# Side-chain requirements of a minibinder against Clostridium sigma-70

The target, RNA polymerase subunit sigma-70 from Clostridium or possibly one domain of it, has the sequence: MENDNQENVKILKERKEYINIKKDIIKQLKLKKANTPTFLSQTNDYMSMWIVKELLIADIEERGAYAEWNNGGGQTGIKKNDSVTDLVKVNVQMLKLLDALDIKTTTLVSGEKDEM

The starting design is a 67-residue minibinder: SEEEREKLRERIEEKMEELMELVEEKFGDNEAIFSLAERTMKVAFKLAKNDEQAEDIYQLFVEAIRQ

A model of the two together, with the target as the first chain:
Amino acid sequence: MENDNQENVKILKERKEYINIKKDIIKQLKLKKANTPTFLSQTNDYMSMWIVKELLIADIEERGAYAEWNNGGGQTGIKKNDSVTDLVKVNVQMLKLLDALDIKTTTLVSGEKDEM
Amino acid sequence: SEEEREKLRERIEEKMEELMELVEEKFGDNEAIFSLAERTMKVAFKLAKNDEQAEDIYQLFVEAIRQ
Repeated sequence: MENDNQENVKILKERKEYINIKKDIIKQLKLKKANTPTFLSQTNDYMSMWIVKELLIADIEERGAYAEWNNGGGQTGIKKNDSVTDLVKVNVQMLKLLDALDIKTTTLVSGEKDEM
Repeated sequence: SEEEREKLRERIEEKMEELMELVEEKFGDNEAIFSLAERTMKVAFKLAKNDEQAEDIYQLFVEAIRQ
């Protein structure tokens, strides 16, 4: 029953989206000669947050965004699943990391200036 | 009703536009940031079934972006 987060993390790390995002960030850092240990560590932090984001989305899909808060009444409350609040926070932290790493483009196009 | 769902969708679009303006104000003109923010906001707002839930999600983003 209990699906291990370790197994879900392993599956997520094998997805093309994960692999391509990580490669794109590292490529952009290399182009700027900013692929230093500190920035590479921050890239790993970003990728860890990407995994957390995907796990939060899956939890929300399983439990719903606005779980009923049972105070004995069964009334649907406006209280959010904690994963929704965490999703928003993780998303904004990821934006801050992209800003700190000076990553300005998405993983879309191989090509023009992205490889030396 | 269909009319109510369409109006909810319109109000959500307005909220997302406001959030993206906040993102631009805080982070500047950055395509990667806009893409990530918009994608996650779309996921979050798809879960809102009424105006109250949409407003709750909006406020969560406002709070997080402004910190």

The site is largely helical. One stretch of the target presents Leu87, Val88, Val92, Leu95 and Leu98 around the polar Asn91, then leads into a loop containing Ile103, Lys104 and Thr105. Target Ile57, Ile60, Ala65 and Tyr66 extend the surface, which the binder meets mainly with its second and third helices.

All structures here are modeled, and every verdict on binding is a prediction drawn from them, not a measurement. Each candidate makes one mutation in the reference, the best design so far, and is compared with it.

## 1. L60T

Leu60, in the binder's third helix, rests against target Lys80, Thr85 and Val88. With threonine in its place, the candidate scores level with the reference, which remains the starting design. Thr60 keeps Thr85 and Val88, suggesting that the lost contact with Lys80 contributes little.

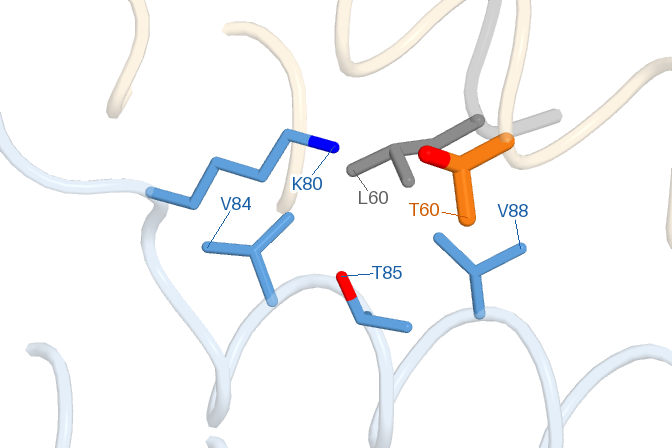
L60T, with the old side chain in gray, the new one in orange, and target Lys80, Val84, Thr85 and Val88 in blue. Each close-up shows one of several predicted models, with close polar atoms joined by dashes; the text follows the consensus of the predictions, so the two can differ.

## 2. A32Q

Binder Ala32 lies against target Ile103, Lys104 and Thr105 and shares a backbone hydrogen bond with Lys104. Glutamine here is computed to be strongly unfavorable. Gln32 only grazes target Gln28 and Leu98, the binder shifts, and its Asn30 and Glu31 lose their hold on the loop. The longer side chain probably cannot fit where the backbones approach so closely.

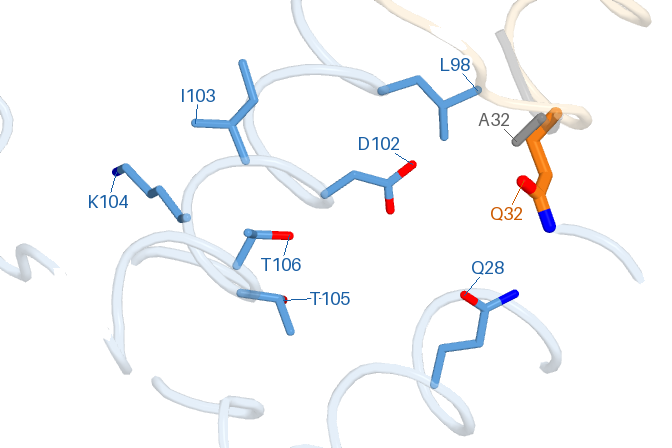
A32Q beside target Gln28, Leu98, Ile103, Lys104 and Thr105.

## 3. A37L

Leucine replaces Ala37, a second-helix residue touching target Leu95. The candidate scores far below the reference. Leu37 still meets Leu95, but binder Phe27 loses that partner and binder Leu36 loses target Leu98. The added bulk appears to disrupt the neighboring packing.

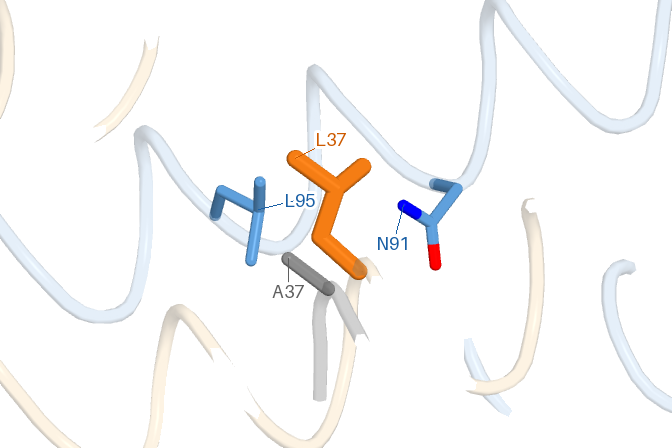
A37L with target Asn91 and Leu95.

## 4. A64L

The same substitution is made at binder Ala64, which contacts target Val92. It is computed to be neutral and is not retained. Leu64 also reaches target Val88 and Lys89, while contacts elsewhere are both gained and lost. There seems to be room here, but no net reward for filling it.

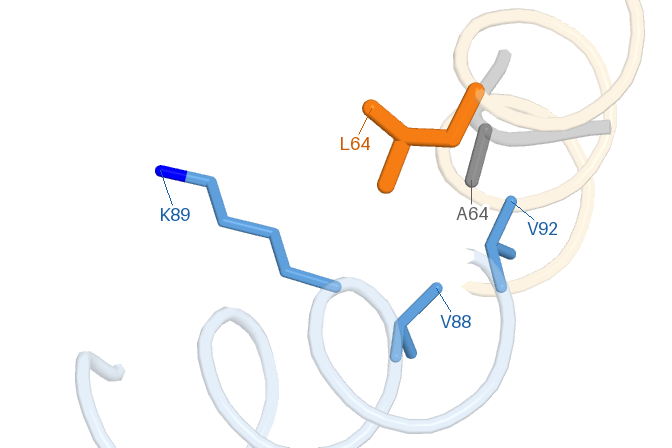
A64L with target Val88, Lys89 and Val92.

## 5. L36T

Binder Leu36 sits among target Tyr46, Met94, Leu95 and Leu98. Shortening it to threonine is expected neither to help nor to hurt. Thr36 keeps only Leu95 and Leu98, so fully occupying this hydrophobic patch may be unnecessary.

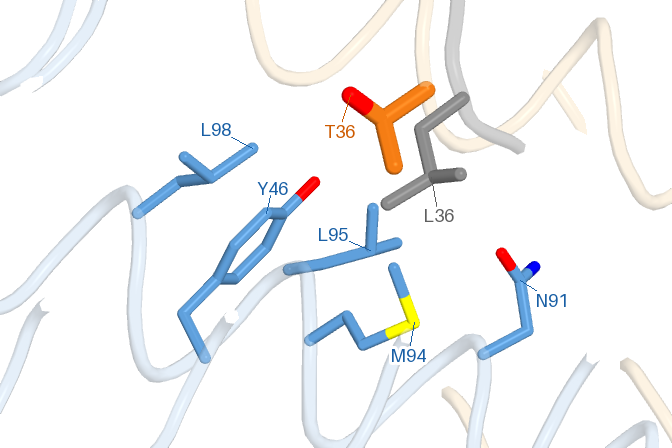
L36T among target Tyr46, Met94, Leu95 and Leu98.

## 6. E31R

Binder Glu31 hydrogen-bonds to target Lys104, backbone to backbone. Reversing its charge with arginine gives a candidate that scores alongside the reference. Arg31 makes only glancing contact with Lys104, while binder Arg39 gains a salt bridge to target Glu54. The backbone bond may be dispensable, or its loss offset.

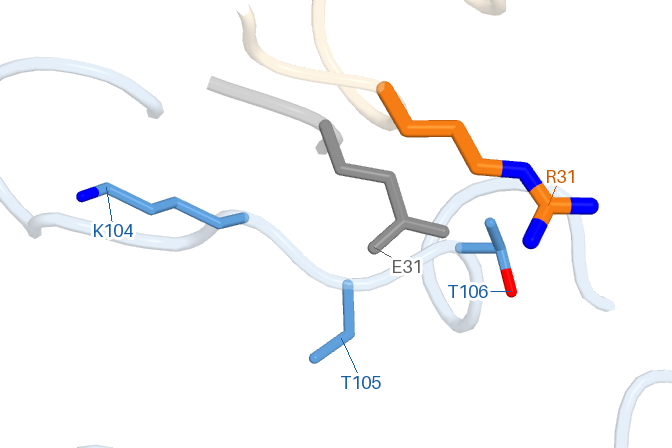
E31R near target Lys104, Thr105 and Thr106.

## 7. N30D

Asn30, in a binder loop, hydrogen-bonds to the backbone of target Ile103 and leans on Lys104. Aspartate is expected to hurt considerably. Asp30 bonds to target Thr105 instead, the binder moves, and its Glu31 loses the bond to Lys104. An amide can donate a hydrogen bond to a backbone carbonyl whereas a carboxylate cannot, which plausibly explains the rearrangement.

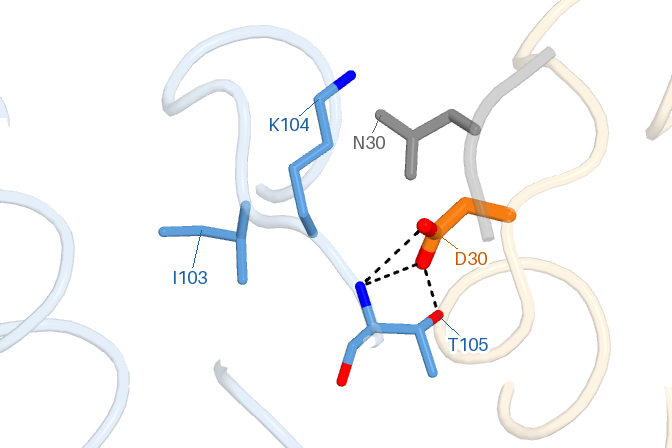
N30D beside target Ile103, Lys104 and Thr105.

## 8. L60I

Binder Leu60, in contact with target Lys80, Thr85 and Val88, now becomes isoleucine. The candidate scores about the same as the reference. Ile60 retains only Val88, which again suggests that the other contacts matter little.

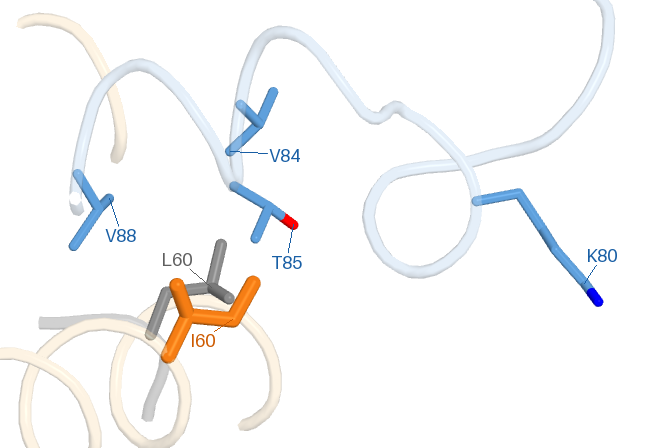
L60I with target Lys80, Val84, Thr85 and Val88.

## 9. T40V

Thr40, midway along the binder's second helix, touches target Leu87 and hydrogen-bonds to Asn91. Valine is computed to be favorable, and this candidate becomes the reference. Val40 gives up the hydrogen bond but contacts target Lys53, Leu87 and Asn91. Replacing a hydroxyl with a methyl preserves the branched shape and probably suits the partly nonpolar surroundings. Accompanying adjustments, including a salt bridge from binder Arg39 to target Glu54, may contribute, although that bridge also appears in candidates that bring no gain.

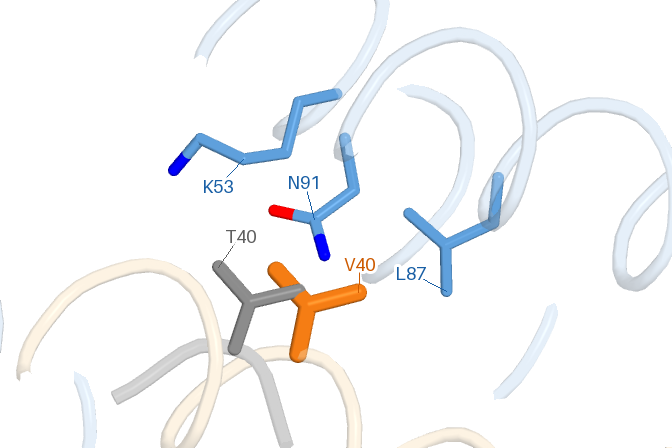
T40V with target Lys53, Leu87 and Asn91.

## 10. L36T

With Val40 in place, binder Leu36 touches target Tyr46, Lys53, Met94 and Leu95. Threonine is again computed to be neutral. Thr36 meets Leu95 and Leu98, and the binder shifts, trading its Arg39 bridge to target Glu54 for one from its Asp56 to target Lys80. These changes may roughly cancel.

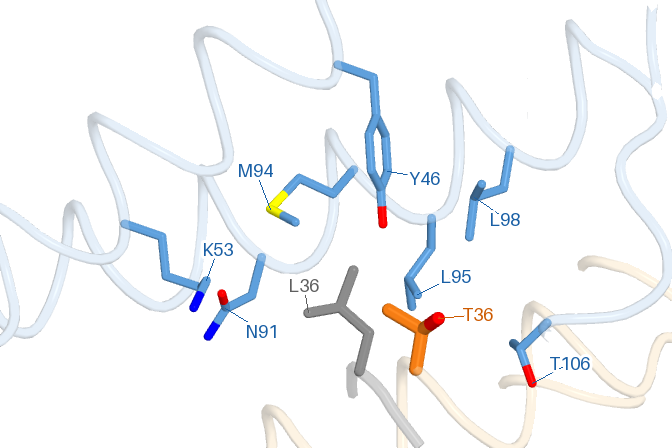
L36T among target Tyr46, Lys53, Met94, Leu95 and Leu98.

## 11. D56F

Asp56, in the binder's third helix, only brushes target Ile78. A phenylalanine here scores on a par with the reference. Phe56 lies against target Ile78 and Lys79, but this added packing, perhaps too exposed, brings no predicted advantage.

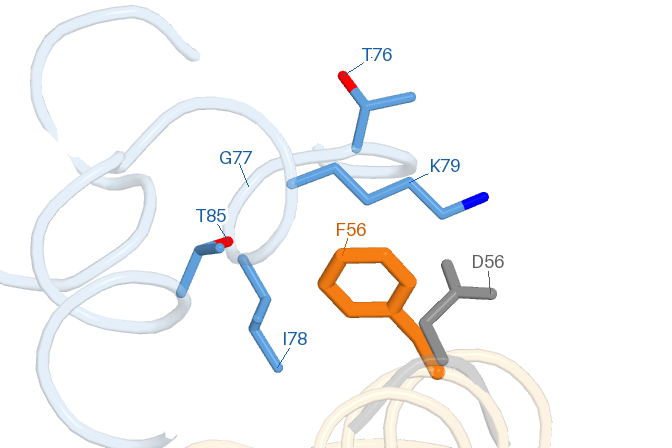
D56F near target Ile78, Lys79 and Thr85.

## 12. N30I

Isoleucine replaces binder Asn30, which bonds to the backbone of target Ile103 and touches Lys104. The mutation is computed to be highly unfavorable. The binder can no longer be placed reliably, so its contacts are unknown. Like aspartate, isoleucine lacks a side-chain hydrogen-bond donor, consistent with a need for the amide.

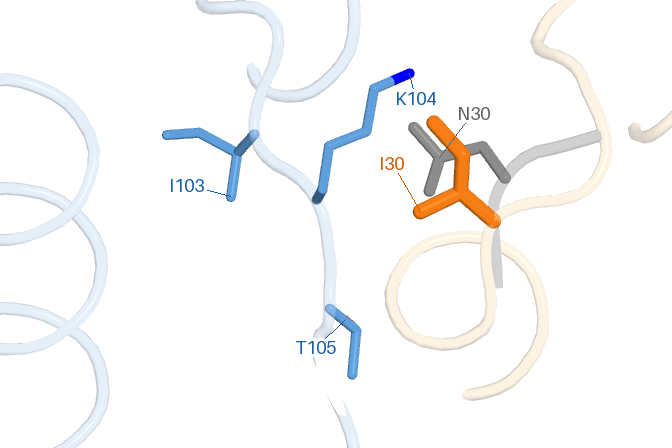
N30I with target Ile103, Lys104 and Thr105.

## 13. I65Y

Ile65, near the binder's C-terminus, scarcely reaches target Val92. The tyrosine candidate scores below the reference. Tyr65 hydrogen-bonds to target Asn91 and contacts Val92 and Leu95, but binder Phe27 loses target Asp99 and binder Glu31 loses its bond to Lys104. Accommodating the ring may cost more than its contacts return.

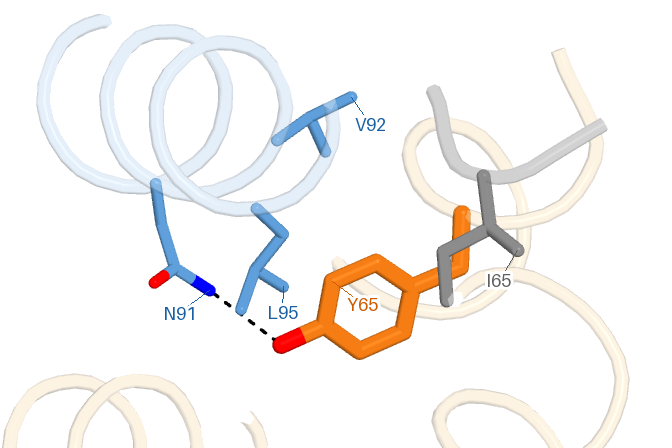
I65Y beside target Asn91, Val92 and Leu95.

## 14. A32P

In the current reference, binder Ala32 touches target Lys104 and Thr105, with a backbone hydrogen bond to the former. Proline is expected to make little difference. Pro32 stays against both residues, although the backbone bonds from binder positions 31 and 32 disappear. Taken with the glutamine result, this suggests that compactness matters more than those bonds.

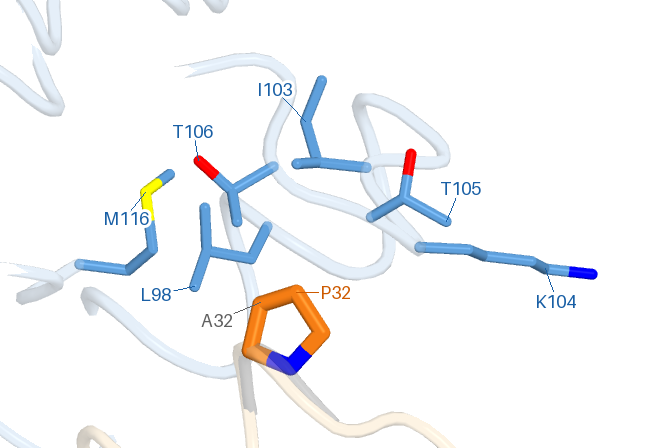
A32P beside target Leu98, Ile103, Lys104 and Thr105.

## 15. D56Y

Binder Asp56, with its marginal contact to target Ile78, is changed to tyrosine. The computed effect is neutral, and aspartate stays. Tyr56 meets target Ile78 and Lys79 just as phenylalanine does, so the extra hydroxyl appears to add nothing.

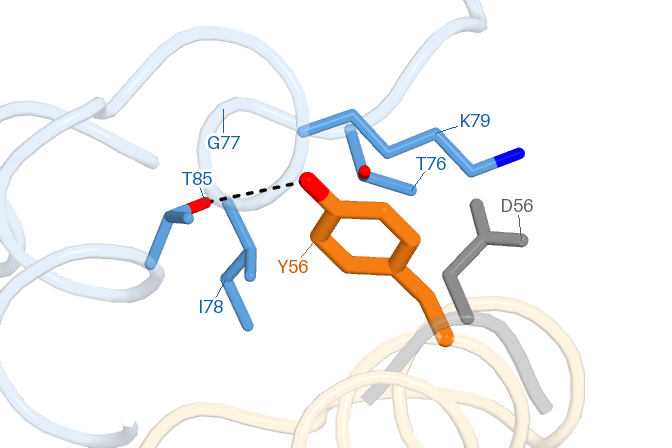
D56Y near target Ile78, Lys79 and Thr85.

## 16. F27D

Phe27, in the binder's first helix, covers target Leu95, Lys96 and Asp99. Mutation to aspartate is expected to hurt severely. No dependable bound arrangement emerges. A likely reason is that a broad nonpolar contact is removed while a negative charge is introduced near Asp99, though the two effects cannot be separated.

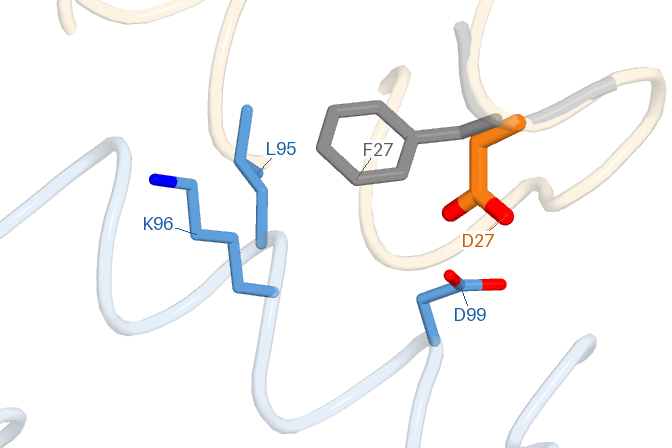
F27D laid onto the earlier design's pose, with target Leu95, Lys96 and Asp99.

## 17. L47Q

Leu47, late in the binder's second helix, contacts target Ile60 and Val84. With glutamine, the candidate scores above the reference and replaces it. Gln47 lies against target Ile60 and Ala65. Nearby, target Tyr66 gains packing from binder Gln53 and a hydrogen bond from binder Asp56, while binder Ala32 regains target Ile103. Glutamine can pack through its methylene groups while offering a polar tip to solvent. Since it makes no evident hydrogen bond to the target, the benefit may come from better seating of the surrounding residues.

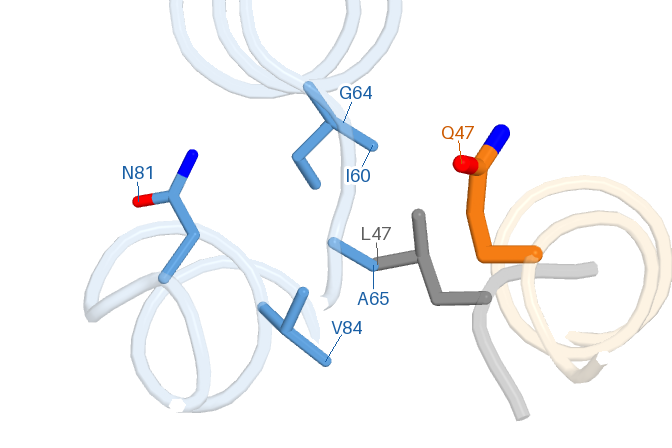
L47Q with target Ile60, Ala65 and Val84.

## 18. E31D

Binder Glu31, bonded through its backbone to target Lys104, is shortened to aspartate. The candidate scores even with the new reference. Asp31 preserves both the charge and the bond, as might be expected of a main-chain interaction.

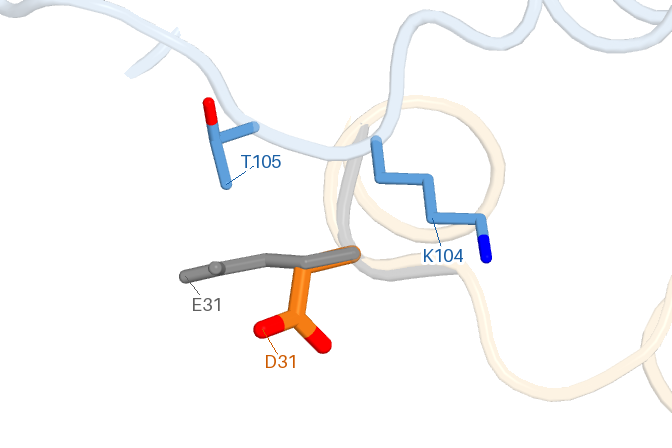
E31D beside target Lys104 and Thr105.

## 19. L36N

Asparagine replaces binder Leu36, which lies against target Tyr46, Lys53, Met94 and Leu95. The mutation is computed to be neutral and is not kept. Asn36 hydrogen-bonds to Tyr46 and touches target Leu98, possibly compensating for the lost packing at an already tolerant position.

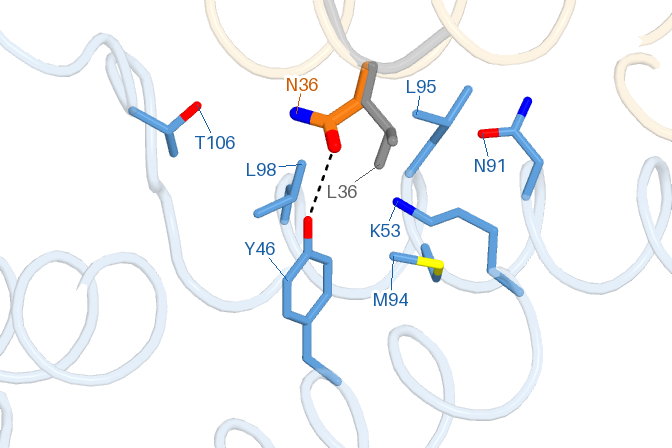
L36N among target Tyr46, Lys53, Met94, Leu95 and Leu98.

## The resulting design and the target's preferences

The best design carries T40V and L47Q, scores above the starting design, and has a confidently predicted interface. Its sequence is: SEEEREKLRERIEEKMEELMELVEEKFGDNEAIFSLAERVMKVAFKQAKNDEQAEDIYQLFVEAIRQ

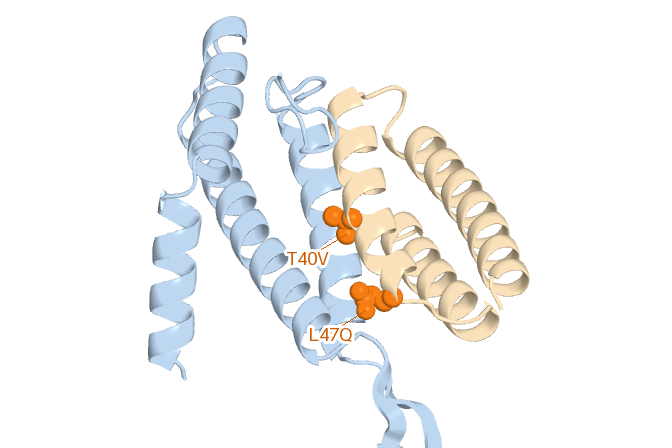
The final complex, with the target in pale blue, the binder in pale orange, and binder Val40 and Gln47 as orange spheres.

The predictions favor a binder that preserves a close fit around target Leu95 and the loop from Ile103 to Thr105. On the binder, this means a large nonpolar side chain such as Phe27, a hydrogen-bond donor such as Asn30, a compact alanine or proline at position 32, and a small residue at 37. Further along the second helix, they prefer nonpolar valine to threonine at 40, facing target Leu87 and Asn91, and glutamine to leucine at 47, facing target Ile60 and Ala65. Binder Ile33, Arg39, Val43, Gln53, Ile57 and Phe61 also line the modeled interface, but their preferences are untested.

Binder positions 31, 36, 56, 60 and 64 tolerate the substitutions examined without predicted gain, so additional contacts alone are a poor guide. The changes to avoid, according to the predictions, are added bulk at 32 or 37, loss of the amide at 30, aspartate in place of the ring at 27 and, less severely, tyrosine at 65.